Swapping side chains on a nanobody against an anti-sigma factor antagonist

The target was an anti-sigma factor antagonist: MEGTMMPAQETTVASPSAPTTATGLTVQVRRTADGAAVCSLTGDLDVETLTEARTALEGATVSRPTLLVADLEHVGFCDSSGLNLLLKTRMNASTAGIPFRLAAPSHAIMRLLDITGANSVFSLHTSVDEALSAPR

The binder started as this nanobody: QVQLVESGGGLVQPGGSLRLSCAASGFTVSGHLMTWVRQAPGKGPEWIAVIFPDGNILRTDSTKGRFTISRDNAKNTLYLQMTSLKPEDTALYYCAKVDTDKRKGVPDYRGPGTQVTVSS

The site spanned two helical stretches of the target, one carrying Ser80, Leu83, Asn84, Leu87 and Lys88, the other Leu112, Ile115, Thr116 and Ala118, along with nearby loops. The nanobody met it with all three CDR loops and its framework residue Trp47. Residues are numbered sequentially along each chain, not by an antibody scheme.

Every structure here was modeled, and every verdict on binding is a prediction from those models, not a measurement. Each round made one or two swaps in the working design, the best one so far, and compared the result with it.

Round 1. L33Y replaced a CDR1 leucine that rested against the target's Ser80 and Thr116. Computationally, the variant bound less well than the working design. It had no reliable placement on the target, so its contacts could not be read, but tyrosine may have been too bulky or too polar for this spot.

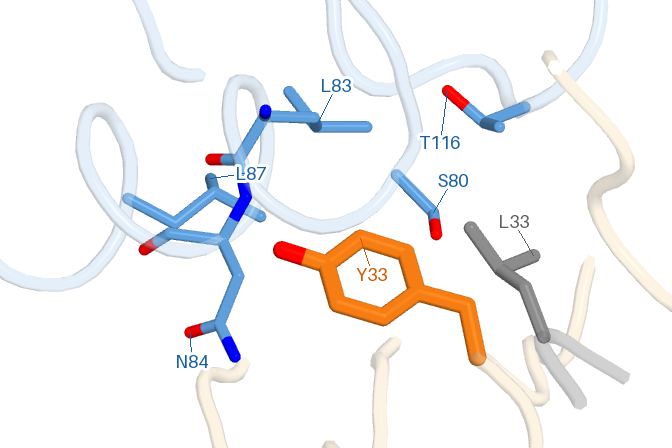
L33Y near target Ser80, Leu83, Asn84, Leu87 and Thr116, with the old side chain gray, the new one orange and target residues blue. These views use one predicted model apiece and draw its polar contacts as dashes; the text follows the consensus of the predictions, so the two can differ.

Round 2. N56Q lengthened a CDR2 asparagine that hydrogen-bonded to target Asn84 and touched Lys88. The result was predicted to be a looser binder, and its position on the target was uncertain. Glutamine offers the same amide one carbon farther out, so the hydrogen bond may have depended on the shorter reach.

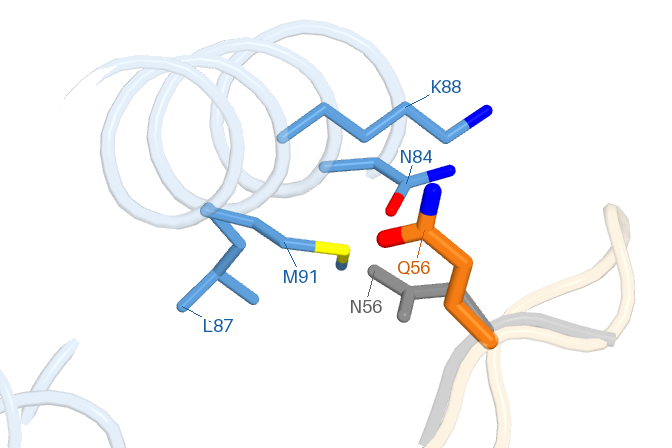
N56Q beside target Asn84, Leu87, Lys88 and Met91.

Round 3. P53E changed a CDR2 proline that had no consistent contact with the target. With this swap, the binder's modeled hold tightened. Glu53 formed a hydrogen bond to target Ser80, probably helping by putting an acceptor where proline's side chain had none. The swap joined the working design.

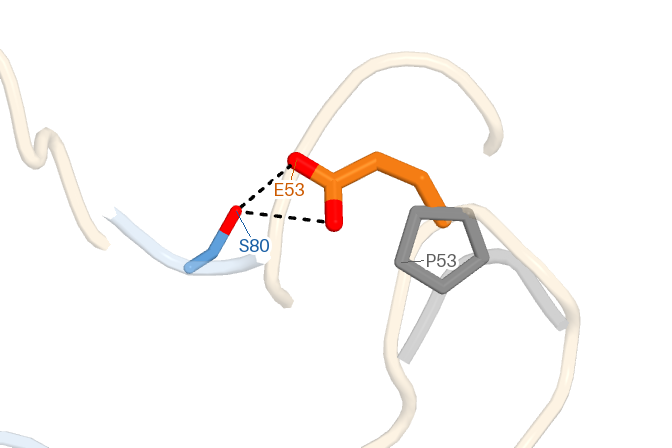
P53E beside target Ser80.

Round 4. V98S/K102Y altered two CDR3 residues: Val98, which lay against target Ile115, and Lys102, which lay against target Phe77. With both swaps, the complex was expected to be far less stable. No dependable pose emerged. Serine would be a poor partner for a greasy isoleucine, but neither swap was tried alone, so the blame could not be assigned.

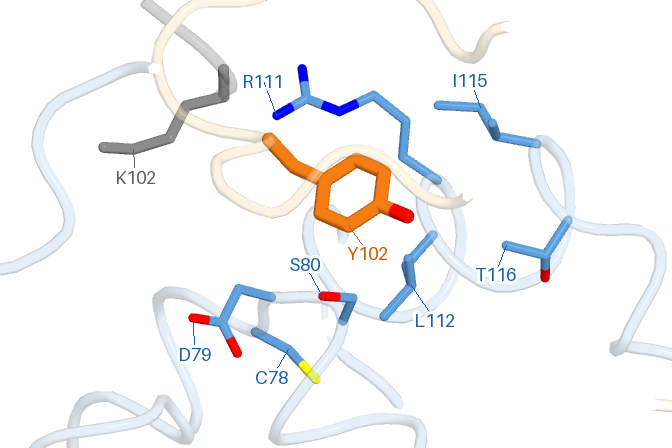
K102Y with target residues including Asp79, Arg111, Leu112 and Ile115.

Round 5. K102N changed only the lysine that leaned on target Phe77. This variant was predicted to bind worse. Asn102 still touched Phe77, but the binder shifted. Its framework gained contacts around target Thr116, Ala118 and Val121, while its Leu33 left Thr116 and its Asp54 and Asn56 lost their hydrogen bonds to target Asn84. The added packing apparently did not repay those losses.

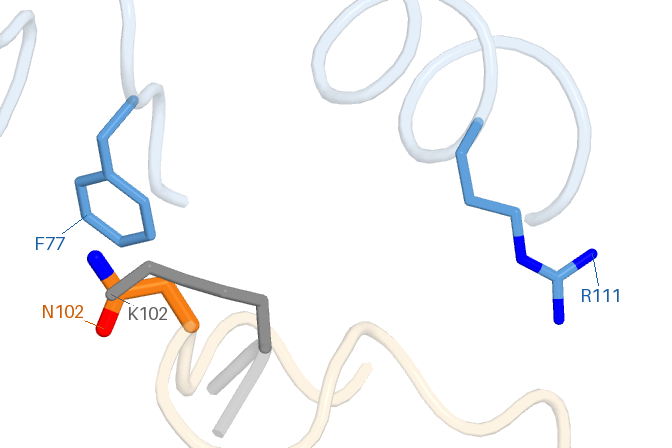
K102N beside target Phe77 and Arg111.

Round 6. L58W enlarged a CDR2 leucine nestled against target Leu87 and Ala118. In the calculation, its binding compared unfavorably with the working design's. Trp58 kept Leu87 but touched target Val121 in place of Ala118, and the binder moved, suggesting that the large ring could not fit where leucine had.

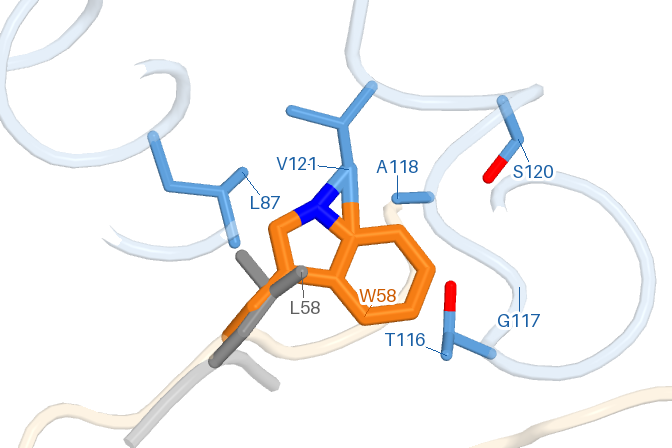
L58W among target residues including Leu87, Ala118 and Val121.

Round 7. F52K replaced the CDR2 phenylalanine that lay across target Ser80, Leu83, Asn84 and Leu87. The resulting nanobody was predicted to be a far looser binder, with no trustworthy pose. Trading a broad ring for a flexible, charged chain probably left the target's leucines without a hydrophobic partner.

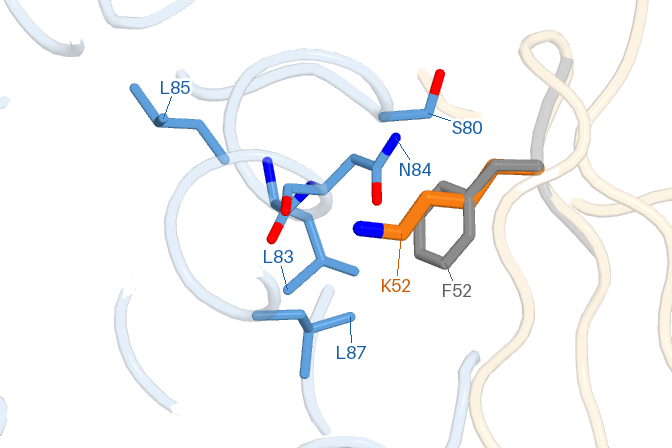
F52K beside target Ser80, Leu83, Asn84, Leu85 and Leu87.

Round 8. F52L put leucine in place of that same ring on the target's Ser80 to Leu87 stretch. The computed hold loosened sharply, and again the model could not place the binder with confidence. Being hydrophobic was evidently not enough: together, the two swaps suggested a need for phenylalanine's size and flat face.

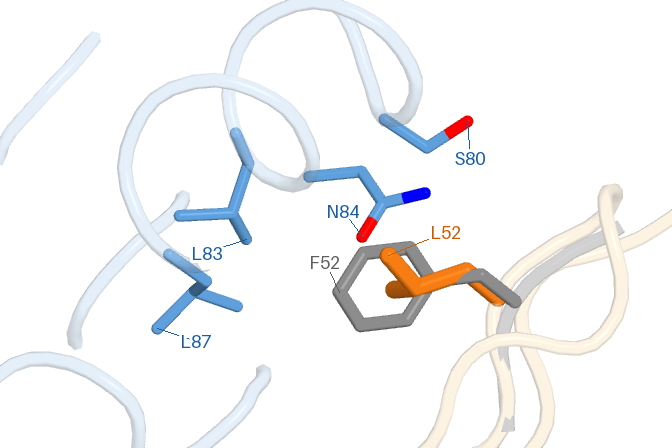
F52L beside target Ser80, Leu83, Asn84 and Leu87.

Round 9. V29L/K104S changed a CDR1 valine and a CDR3 lysine, neither in regular contact with the target. The complex was expected to be about as stable as before. The new residues also made no lasting contact, which likely explained the indifference. The pair was not kept.

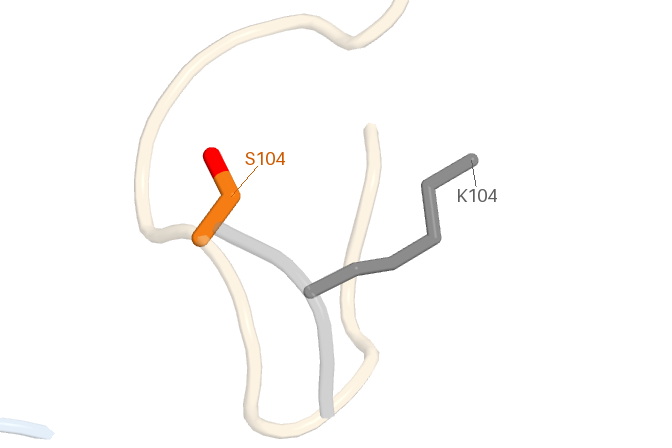
K104S, with no target residue near enough to be drawn.

Round 10. L33E put an acid in place of the leucine touching target Ser80 and Thr116. The variant was predicted to bind far worse, and it found no convincing pose. Burying a carboxylate means stripping away its water, a likely cost here. As with tyrosine, the position seemed to prefer a modest, nonpolar side chain.

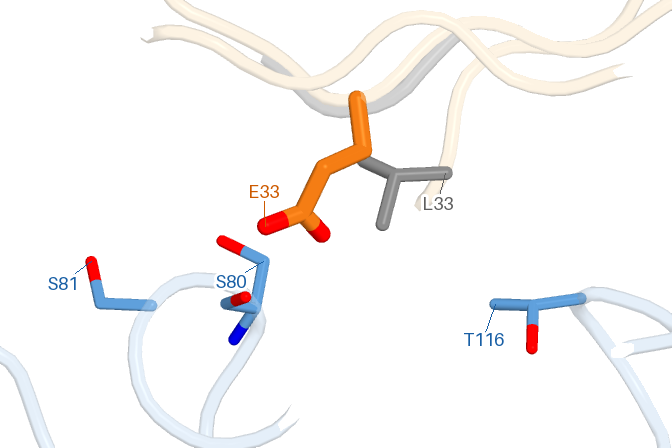
L33E beside target Ser80, Ser81 and Thr116.

Round 11. V98I/D101S changed the valine on target Ile115 and a CDR3 aspartate with no steady partner. Computationally, this binder compared favorably with the working design, and both swaps were carried forward. Ile98 only grazed Ile115, and Ser101 only brushed target Phe77. Nearby, however, binder Thr100 settled against target Ser80 and hydrogen-bonded to its backbone and side chain, while binder Leu33 and Val106 lost touch with target Thr116 and Ile115, respectively. The benefit may have come from a reseated CDR3, though neither swap could be credited alone.

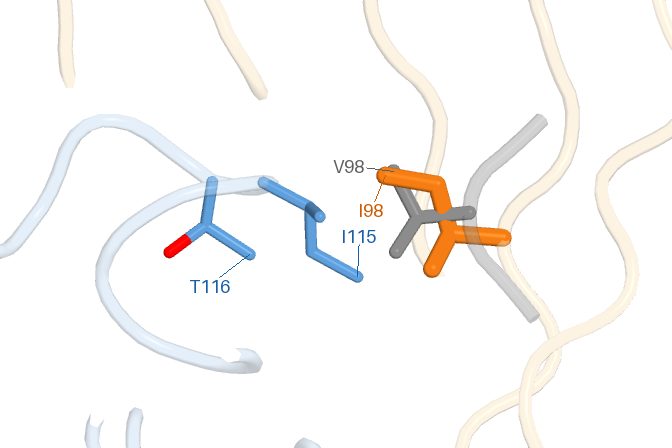
V98I beside target Ile115 and Thr116.

Round 12. L33E/L58I replaced Leu33, by then touching only target Ser80, and Leu58, which met target Leu87, Ala118 and Val121. The product was a much looser binder in the prediction, with no reliable pose. L33E had already been damaging alone and could account for this, so little was learned about isoleucine at 58.

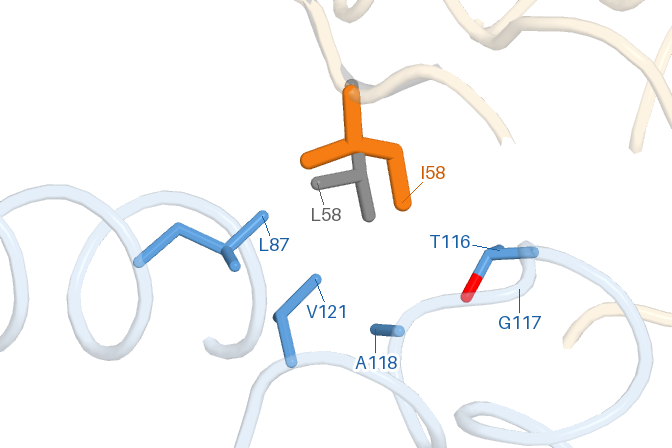
L58I among target residues including Leu87, Ala118 and Val121.

Round 13. T100M replaced the threonine that sat against target Asp79 and Ser80 and hydrogen-bonded to the latter. With methionine, the predicted grip weakened. Met100 touched both residues and reached target Leu112, but the hydrogen bonds were gone. Threonine's hydroxyl seemed to be worth more here than extra hydrophobic surface.

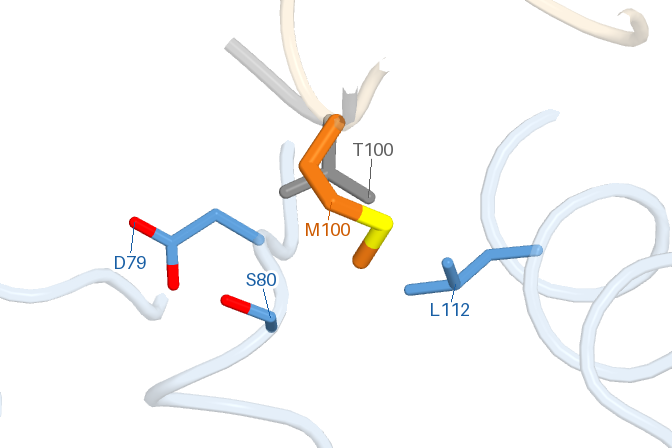
T100M beside target Asp79, Ser80 and Leu112.

Round 14. D108E lengthened a CDR3 aspartate that had no persistent target contact. With this swap, the complex was expected to be far more stable, and Glu108 entered the working design. It pressed against target Ile115, as binder Ile98 now did too. Binder Arg103 also took over from Lys102, forming the salt bridge to target Asp44 and lying against Phe77. Since the charge was unchanged, the gain plausibly came from better packing around Ile115 and a rearranged loop.

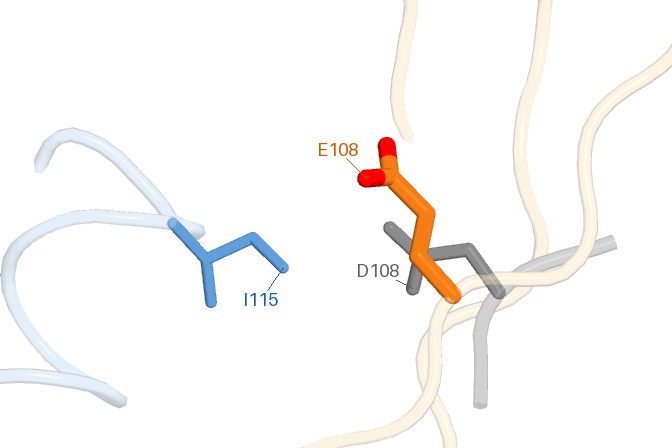
D108E beside target Ile115.

Round 15. V106T/E108S changed Val106, which contacted target Arg111 and Ile115, and Glu108, also on Ile115. The variant was modeled as binding far worse. Neither new residue stayed in contact, the binder shifted, and its Arg103 came off target Phe77, although its Lys102 gained a salt bridge to target Asp46. Uncovering Ile115 was a likely cause, but the two swaps' shares could not be separated.

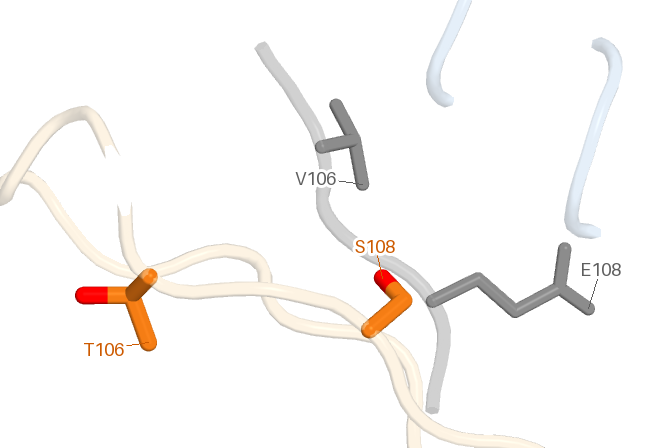
V106T/E108S, with no target residue near enough to be drawn.

Round 16. E53D shortened the glutamate that hydrogen-bonded to target Ser80. Its computed binding fell far below that of the working design. Asp53 made no steady contact and the pose moved, suggesting that the carboxylate was useful only with enough length to reach the serine.

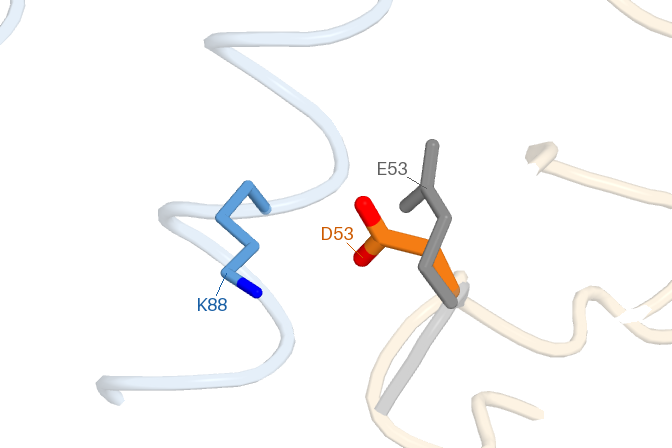
E53D with target Lys88.

Round 17. V29I/E108T changed the noncontacting CDR1 valine and the glutamate on target Ile115. The result was predicted to be about as tight a binder as the working design, which stayed as it was. Ile29 remained off the interface and Thr108 still lay against Ile115, though binder Val106 lost target Arg111. This suggested that touching Ile115 mattered more at position 108 than carrying a charge.

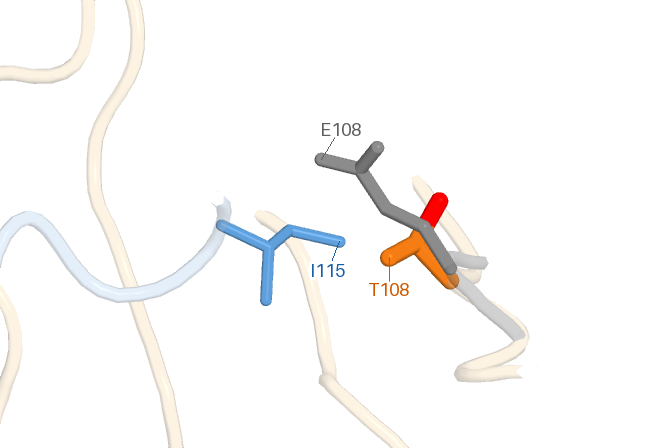
E108T beside target Ile115.

Round 18. L58F put a phenyl ring in place of the leucine against target Leu87 and Ala118. The modeled hold loosened. Like tryptophan, Phe58 kept Leu87 and exchanged Ala118 for target Val121, and a contact gained between binder Asn56 and target Lys88 did not make up the difference. Leucine's smaller, branched shape probably suited this corner better than either ring.

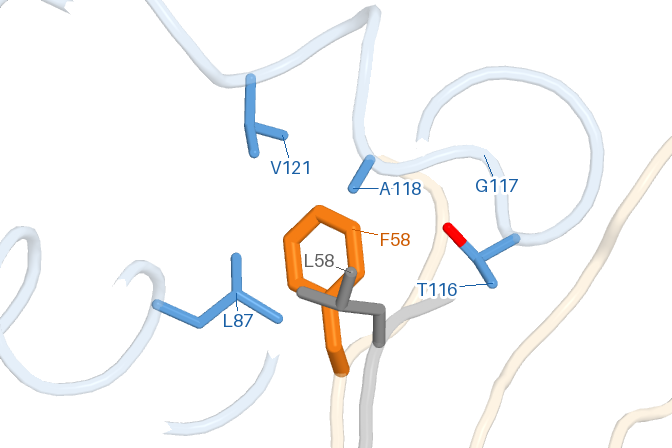
L58F among target residues including Leu87, Ala118 and Val121.

The best design overall was the one from round 14. It carried P53E/V98I/D101S/D108E, had a confidently modeled interface, and was predicted to bind far better than the starting nanobody.

Its sequence was: QVQLVESGGGLVQPGGSLRLSCAASGFTVSGHLMTWVRQAPGKGPEWIAVIFEDGNILRTDSTKGRFTISRDNAKNTLYLQMTSLKPEDTALYYCAKIDTSKRKGVPEYRGPGTQVTVSS

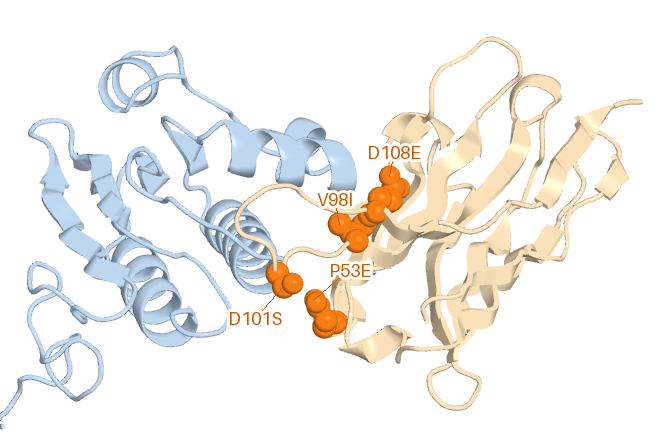
The whole final complex, with the target pale blue, the binder pale orange and the side chains of P53E/V98I/D101S/D108E as orange spheres.

On the target's Ser80 to Lys88 helix, the predictions favored a hydrophobic center edged with polar groups of the right length. The binder's aromatic Phe52 covered target Leu83 and Leu87, and its Leu58 fitted against target Leu87 and Ala118. Target Ser80 was met by the binder's nonpolar Leu33, long Glu53 and hydroxyl-bearing Thr100. Binder Asp54 and Asn56 hydrogen-bonded to target Asn84, with Asp54 also pairing with target Lys88.

On the other helix, the predictions favored surrounding target Ile115 with side-chain carbon from binder Ile98, Val106 and Glu108, with threonine apparently acceptable at 108. Binder Trp47 lay on target Thr116 and Gly117, and binder Arg103 reached the target's loop residues Asp44 and Phe77, though these two, like Asp54, were never varied.

The predictions argued against a charge or a large ring at binder position 33, losing the ring at 52, and adding one at 58. They also disfavored shortening 53, lengthening 56, methionine at 100, asparagine at 102, and small polar residues at 106 and 108 together.